# An antibody Fv against small, acid-soluble spore protein N

The target was small, acid-soluble spore protein N from Bacillales, in a sequence that may represent a single domain. The site lay on a helical surface where glutamines and charged residues were interspersed with exposed nonpolar side chains.

Target sequence: MQDKQDKRRTFQEAQQSHQQVTDMYSAIEKTAPNYGTELKHVKQEVNEAFQQIQSALVTASEHQREQLKQFEQDIQAIVNEVNSEDY

Starting Fv: VH: QVQLVQSGAEVKKPGSSVKVSCKASGYTFKRAFISWVRQAPGQGLEYLGIIVPKFGGTNYNEKFKGRVTITADKSTSTAYMELSSLRSEDTAVYYCARDLPLSVLNLNPFDVWGQGTMVTVSS VL: DVVMTQSPLSLPVTLGQPASISCRSSQSLLNSDGNTYLYWFQQRPGQSPRRLIYKVSNRDSGVPDRFSGSGSGTDFTLKISRVEAEDVGVYYCMQFLDYQATFGQGTKLEIK

A model of the two together, with the target as the first chain:
């Protein structure tokens, strides 16, 4: 019972973190005066989302694992784009 | 400064249980995972399972299903591994190790190990 | 289950000479994040294991540069360019896909 509730909560937090980072990144405008500050926020949220996704992957069912790996790929794509902006 | 300090050696009879502790220091306990590995005398390393201390979620090696229970106490920064229905082939040194999931670029499994706990199962 | 196979299992080496340890996995260790989850550990006599190499080829802090890792897919190698007395011990490769670790059998390195 507790394990099922913990797995459900852990998965939901990873899903929420993924959605939050994805929404935050898509809202950034490169021409806006606060671009640098918003980019820093995205970098912080990416790290938190990654940790939550990894926590959920520990206990994931086969079905959840496929979804979490897609979230991981989405986060990795943001990381790659964000890091290229540092050059 | 990061340390994992394990409880002392144990001698057990077949059919009993053992609970080994692993006290963490020098880092934020709930932001990392703890894995357990054992090594029988003269043998290789064998994975038992992992815990996410923040949530208590676990993933076990199927070989030990029903016999291993891994837990964590965040208030004392301590992980525990309990192995039940002990057999002589469970005689081994039991290790805890840290898995640090910092970011996609810095996933660091098994980067710090405890000193090991000898568990001897004999009649 | 991912099976890790090491060779050789016993490796007597003359001081100052190179050593090479092979590790083969039963399936690709490439994860969806683009990383290959292959790791090398050293266990000196009477000690806990110590991680030497993470993600195929990255040396941990404090590991001498005479140690190097390479490989891809299912075939991996740990090399020691010049063996020193302190290198005596057992070496293990490990994979960690999906938080289900499996280890190779170990390679015991000894000085002739």
């Amino acid at each position: 019972m507790q394990d099922k509730q913990d797995k459900r909560r852990t998965f939901q937090e990873a899903q929420q973190s993924h959605q939050q980072v994805t929404d935050m990144y898509s809202a950034i405008e490169k021409t806006a005066p606060n671009y640098g500050t918003e980019l820093k926020h995205v970098k912080q949220e990416v790290n938190e989302a990654f940790q939550q996704i990894q926590s959920a992957l520990v206990t994931a069912s086969e079905h959840q694992r496929e979804q979490l790996k897609q979230f991981e790929q989405d986060i990795q794509a943001i990381v790659n784009e964000v890091n290229s902006e540092d050059y | 400064q990061v340390q994992l300090v394990q409880s002392g050696a144990e001698v057990k009879k077949p059919g009993s249980s053992v609970k080994v502790s692993c006290k963490a220091s020098g880092y934020t306990f709930k932001r990392a995972f703890i894995s357990w590995v054992r090594q029988a005398p003269g043998q290789g390393l064998e994975y038992l399972g992992i815990i996410v201390p923040k949530f208590g979620g676990t993933n076990y090696n199927e070989k030990f299903k029903g016999r291993v229970t891994i837990t964590a106490d965040k208030s004392t920064s301590t992980a525990y591994m309990e192995l039940s229905s002990l057999r002589s082939e469970d005689t081994a040194v039991y290790y805890c190790a840290r898995d640090l999931p910092l970011s996609v670029l810095n996933l660091n499994p098994f980067d710090v190990w405890g000193q090991g706990t000898m568990v001897t199962v004999s009649s | 289950d991912v099976v890790m196979t090491q060779s050789p299992l016993s490796l007597p080496v003359t001081l100052g000479q190179p050593a090479s340890i092979s590790c083969r996995s039963s399936q690709s260790l490439l994860n969806s994040d683009g990383n290959t989850y292959l790791y090398w550990f050293q266990q000196r006599p009477g000690q806990s294991p110590r991680r030497l190499i993470y993600k195929v080829s990255n040396r941990d802090s404090g590991v001498p540069d005479r140690f190097s890792g390479s490989g891809s897919g299912t075939d991996f190698t740990l090399k020691i360019s010049r063996v020193e007395a302190e290198d005596v011990g057992v070496y293990y490769c490990m994979q960690f896909l999906d938080y289900q670790a499996t280890f190779g059998q170990g390679t015991k390195l000894e000085i002739k």

Residues are numbered sequentially along each chain, not by an antibody scheme. Binder residues are marked heavy or light, and unmarked residues belong to the target. Each step was made on, and compared with, the best design so far, called the incumbent. All structures and binding effects were computed rather than measured, and may be mistaken.

## The central helix and the light-chain edge

Step 1 introduced heavy p.Phe33Leu in CDR-H1, where the phenylalanine had rested against Gln54, Ser55 and Val58 in the middle of the site. The variant was far less likely to bind, by the model. It could not be placed reliably on the target, so its contacts were unknown. Leucine is hydrophobic too, but probably could not cover this turn of helix as a broad, flat ring did.

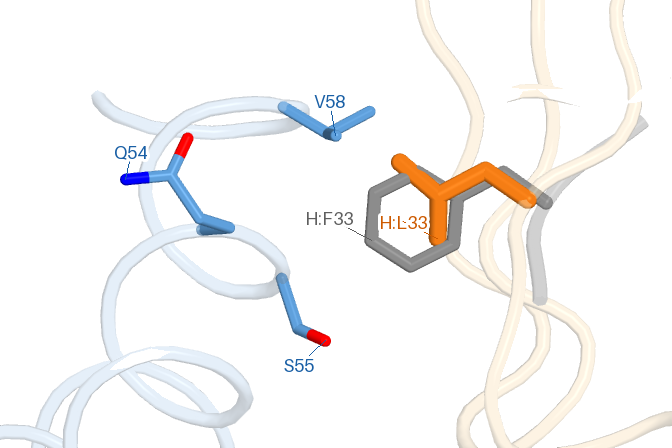
Heavy p.Phe33Leu, with the old side chain in gray, the new one in orange, and target Gln54, Ser55 and Val58 in blue. Only one of the repeated predictions is pictured each time, with dashes for its possible hydrogen bonds; the text counts only contacts that most of the models share.

In step 2, light p.Asp33Tyr replaced a CDR-L1 aspartate that lay against Glu72 despite their shared negative charge. Predicted binding was essentially unchanged, and the incumbent stayed. The tyrosine hydrogen-bonded to Glu72 and leaned on Gln73, while light Asp98 gained a salt bridge with Arg65. These additions may have been offset by the loss of hydrogen bonds from light Ser32 to Glu72 and from the heavy Leu102 backbone to Gln51.

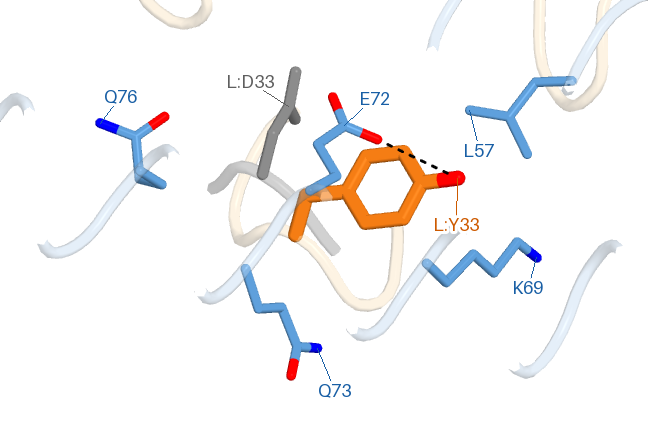
Light p.Asp33Tyr beside target Lys69, Glu72 and Gln73.

Step 3 combined light p.Asp33Ser/p.Tyr99Arg. The aspartate was the same neighbor of Glu72, whereas the CDR-L3 tyrosine had hydrogen-bonded to Gln54 and covered Leu57 and Val58. The calculation strongly disfavored the pair and gave no dependable arrangement of the complex. Exchanging a ring for a charge over nonpolar residues seemed the likelier cause, although neither edit was tested alone.

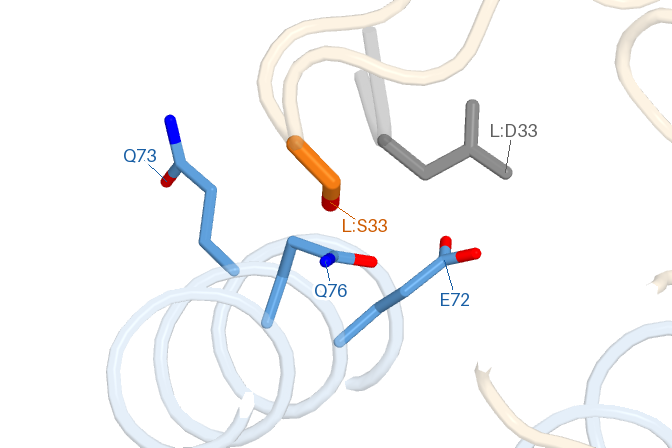
Light p.Asp33Ser near target Glu72, Gln73 and Gln76.

Light p.Asp98Tyr, in step 4, altered the CDR-L3 residue that formed a salt bridge with Lys69. The result was a predicted loss. The binding geometry was uncertain, but a carboxylate plausibly suited the basic patch of Arg65 and Lys69 better than a bulky neutral ring.

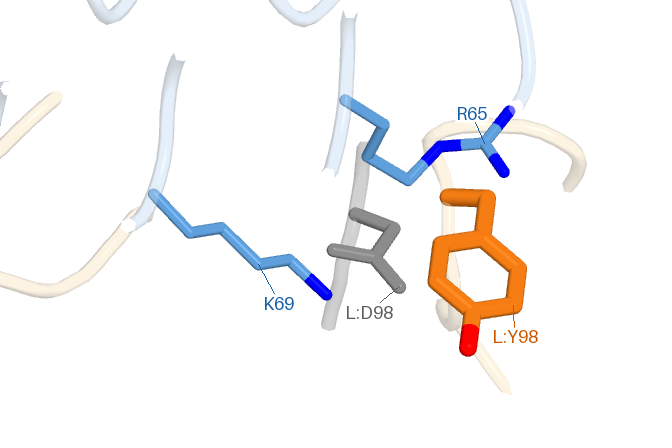
Light p.Asp98Tyr with target Arg65 and Lys69.

## CDR-H2 and the nonpolar contacts

Step 5 made heavy p.Phe55Arg/p.Gly57Asn in CDR-H2. The phenylalanine had contacted Thr10, Glu13 and Ser55, and the glycine had only grazed Thr59. This variant was about as likely to bind as the incumbent, by the model, and was not retained. The arginine formed a salt bridge with Glu13 but also lay against the like-charged Arg9, while the asparagine hydrogen-bonded to Thr59 and the Ser55 backbone. The new polar bonds may have merely compensated for that repulsion and the missing ring.

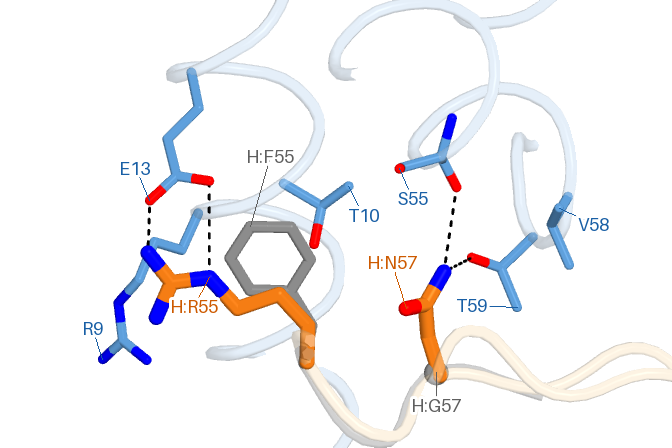
Heavy p.Phe55Arg/p.Gly57Asn among target Arg9, Glu13, Ser55 and Thr59.

Both residues changed in step 6, heavy p.Pro101Leu/light p.Tyr99Leu, had touched Gln54, with the tyrosine also reaching Leu57 and Val58. Together the edits produced a much poorer predicted binder, for which no trustworthy contacts were available. Removing the proline may have loosened CDR-H3, and leucine could not supply the tyrosine's hydrogen bond, but the two effects could not be separated.

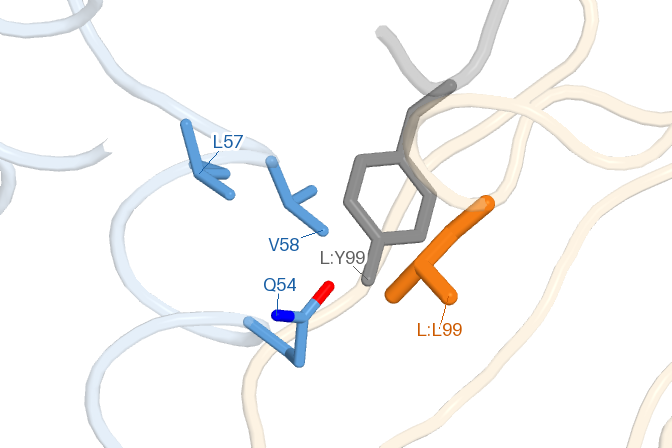
Light p.Tyr99Leu facing target Gln54, Leu57 and Val58.

Step 7 tested heavy p.Val104Phe/light p.Asn31His. The CDR-H3 valine had nestled among Phe50, Gln76 and Val79, while the CDR-L1 asparagine had made only glancing contact with Lys69 and Glu72. The combination was predicted to diminish binding sharply, and the model settled on no clear orientation. Phenylalanine was perhaps too large for the valine's space, though histidine beside Lys69 could also have contributed.

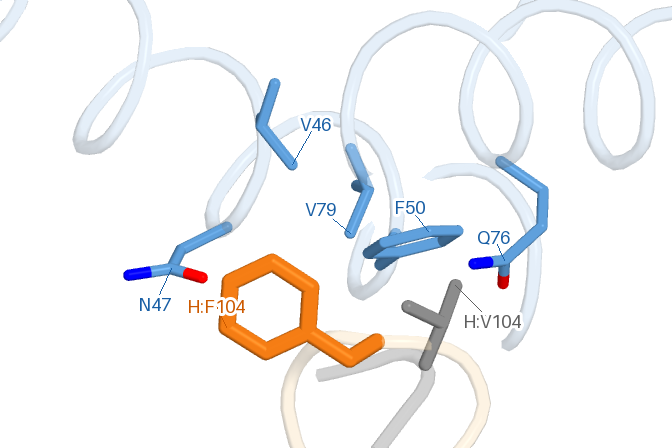
Heavy p.Val104Phe near target Phe50, Gln76 and Val79.

In step 8, heavy p.Phe33Met/p.Phe55Tyr changed two rings, the first lying on Gln54, Ser55 and Val58 and the second on Thr10, Glu13 and Ser55. The calculation disfavored this variant, leaving the starting design as incumbent. No reliable complex emerged. A flexible methionine may have substituted poorly for the central ring, consistent with step 1, but the added hydroxyl at heavy position 55 was not assessed separately.

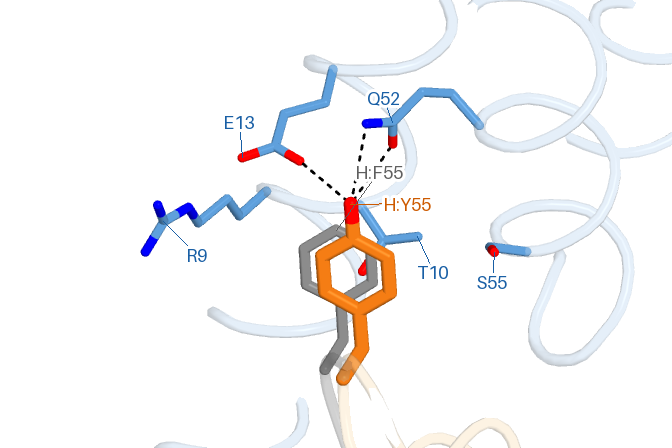
Heavy p.Phe55Tyr alongside target Thr10, Glu13 and Ser55.

## The Phe50 surface and the margins of the site

Step 9 introduced heavy p.Leu107Tyr at a CDR-H3 position that had made no consistent contact with the target. It gave a large predicted gain and became the incumbent. The tyrosine lay against Phe50, suggesting that its longer, aromatic side chain covered a nonpolar surface that leucine had not reached.

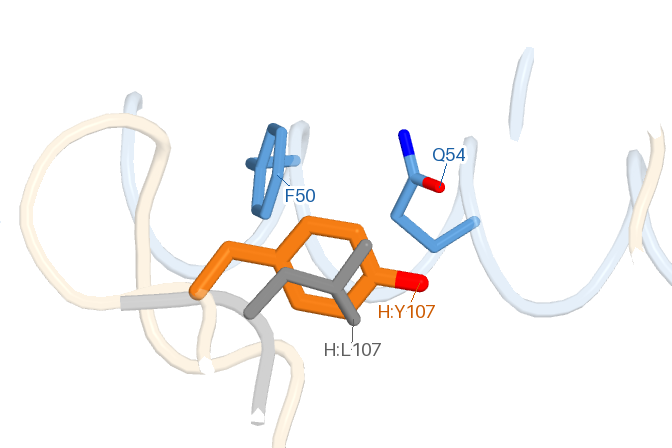
Heavy p.Leu107Tyr with target Phe50 and Gln54.

On that background, step 10 made heavy p.Gly57Gln, replacing the CDR-H2 glycine that skimmed Thr59. The variant was a far poorer predicted binder and was set aside. The glutamine rested on Thr59 and hydrogen-bonded to the Asp6 backbone, so the contacts did not explain the loss. Since asparagine had been tolerated here within the pair of step 5, a strict need for glycine could not be inferred.

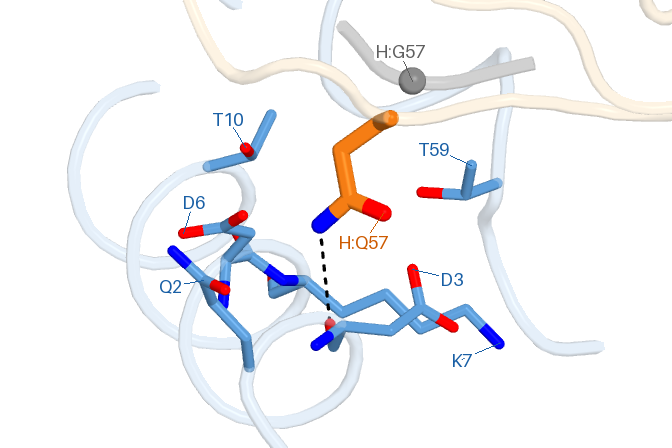
Heavy p.Gly57Gln near target Asp6, Thr10 and Thr59.

Step 11 applied heavy p.Val104Pro/light p.Asn31Asp to the valine lying on Phe50, Gln76 and Val79 and the asparagine at the fringe of Lys69 and Glu72. The pair was predicted to boost binding, and both edits joined heavy Tyr107 in the incumbent. The proline kept Phe50 and Val79 and exchanged Gln76 for Val46, giving it wholly nonpolar partners. The new aspartate formed salt bridges with Arg65 and Lys69. Nearby, light Asp33 also paired with Lys69, while light Asp98 gave up that lysine and contacted Arg65. Compact hydrophobic packing and better charge pairing were both plausible reasons, but neither edit could be credited alone.

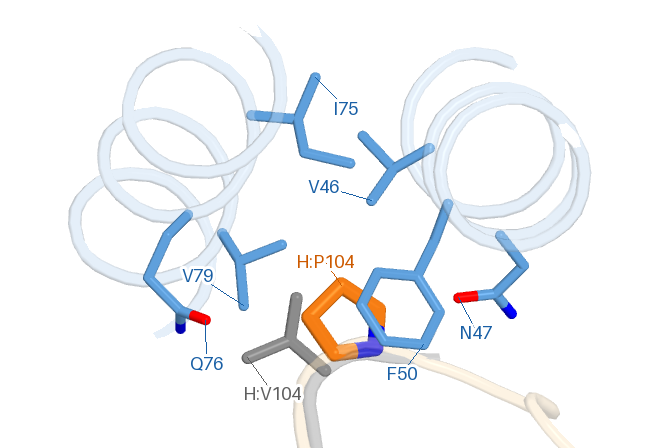
Heavy p.Val104Pro among target Val46, Phe50 and Val79.

## Heavy-chain contacts along the central helix

Step 12 examined heavy p.Phe33Tyr/p.Phe55Ser. In the incumbent, the first ring covered Gln54, Ser55 and Val58, and the second now touched Thr10, Ser55 and Thr59. By the model, the variant was less likely to bind. The tyrosine hydrogen-bonded to the side chain and backbone of Ser55, but the new serine scarcely reached Asp6 and Thr10. Heavy Tyr107 lost a contact it had by then acquired with Gln54, and the salt bridges from light Asp31 to Arg65 and light Asp33 to Lys69 disappeared, although light Asp98 regained Lys69. The added hydrogen bonds apparently did not repay these losses.

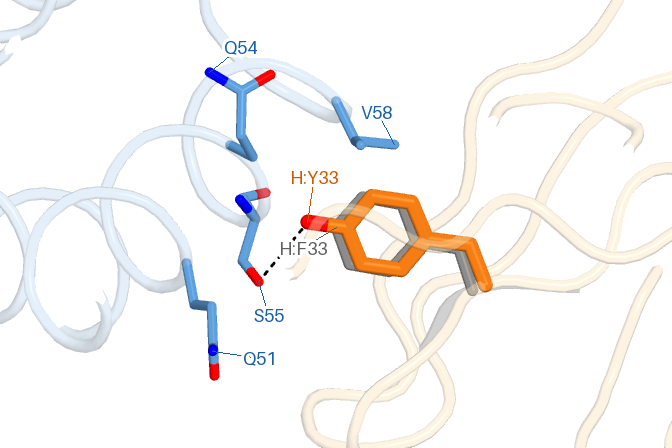
Heavy p.Phe33Tyr, one of the paired edits, with target Gln54, Ser55 and Val58.

Step 13 isolated heavy p.Phe33Tyr, adding only a hydroxyl to the ring over Gln54, Ser55 and Val58. The predicted loss was large. The same hydrogen bonds to Ser55 formed, but heavy Val52 no longer touched Ser55, and heavy Tyr107 again left Gln54. Accommodating the hydroxyl probably disturbed the surrounding packing. The milder loss in step 12 hinted that a small residue at heavy position 55 eased this strain.

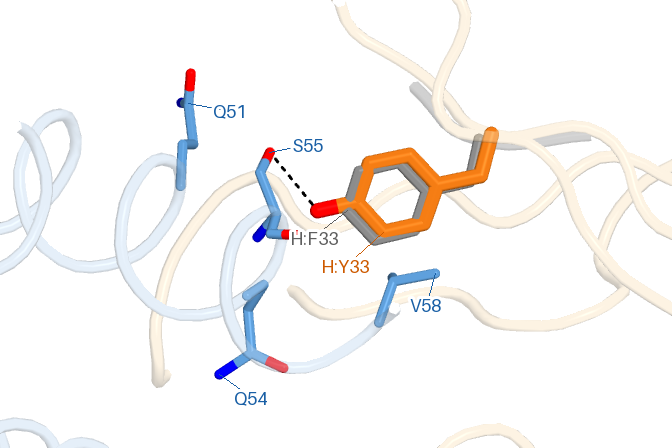
Heavy p.Phe33Tyr as a single edit, beside target Gln51, Gln54, Ser55 and Val58.

Heavy p.Ser103Tyr, in step 14, enlarged a CDR-H3 residue that had lightly brushed Asn47 and Phe50. It was heavily disfavored by the calculation. The tyrosine reached Val46, Asn47 and Val79, but heavy Pro104 lost Val46 and Phe50, and heavy Leu105 lost Val79. The ring seemed to compete with its own neighbors for a surface they already covered.

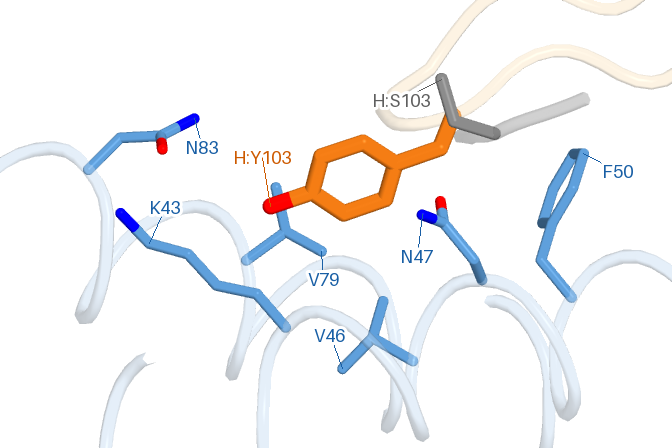
Heavy p.Ser103Tyr near target Val46, Asn47, Phe50 and Val79.

Step 15 made heavy p.Arg31His/p.Val52Ala. The CDR-H1 arginine had formed a salt bridge with Glu48 and a hydrogen bond with Gln51, and the CDR-H2 valine had rested on Ser55 and Val58. The edits were predicted to diminish binding and were not kept. Histidine retained only marginal contact with Gln51, alanine touched Val58 alone, and heavy Tyr107 lost Gln54. Both replacements were probably too short to preserve the original contacts, though their shares of the loss were unresolved.

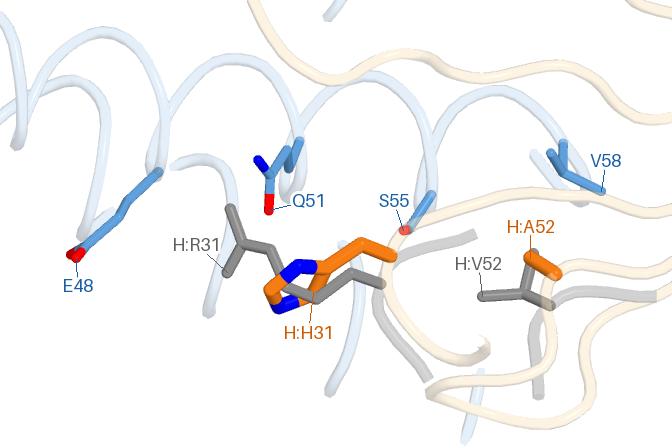
Heavy p.Arg31His/p.Val52Ala with target Glu48, Gln51, Ser55 and Val58.

## The interface as a whole

The highest-ranked variant was that of step 11, carrying heavy p.Val104Pro/p.Leu107Tyr and light p.Asn31Asp. It was a far better predicted binder than the starting design, although its interface was modelled with only moderate confidence.

Final Fv: VH: QVQLVQSGAEVKKPGSSVKVSCKASGYTFKRAFISWVRQAPGQGLEYLGIIVPKFGGTNYNEKFKGRVTITADKSTSTAYMELSSLRSEDTAVYYCARDLPLSPLNYNPFDVWGQGTMVTVSS VL: DVVMTQSPLSLPVTLGQPASISCRSSQSLLDSDGNTYLYWFQQRPGQSPRRLIYKVSNRDSGVPDRFSGSGSGTDFTLKISRVEAEDVGVYYCMQFLDYQATFGQGTKLEIK

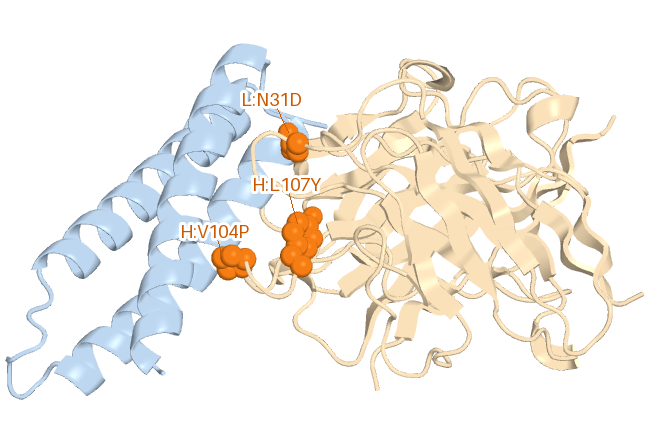
The final complex, with the target in pale blue, the binder in pale orange, and side chains differing from the start as orange spheres.

The predictions favored aromatic cover along the central helix: phenylalanine at heavy position 33, over Gln54, Ser55 and Val58, and tyrosine at heavy position 107, against Phe50 and Gln54. Single edits supported both. Paired edits gave less direct support for keeping light Tyr99 over Leu57 and Val58, heavy Pro101 and heavy Val52 against the helix, and the long, basic heavy Arg31 opposite Glu48.

Around that core, the calculation favored a compact proline at heavy position 104 together with aspartate at light position 31, and an acid at light position 98, with both carboxylates facing the patch of Arg65 and Lys69. It disfavored leucine or tyrosine at heavy position 33, a bulky ring at heavy position 103 or light position 98, and glutamine at heavy position 57. Extra hydrogen bonds did not by themselves yield a predicted gain, and the model preferred side chains that extended the packing without displacing their neighbors.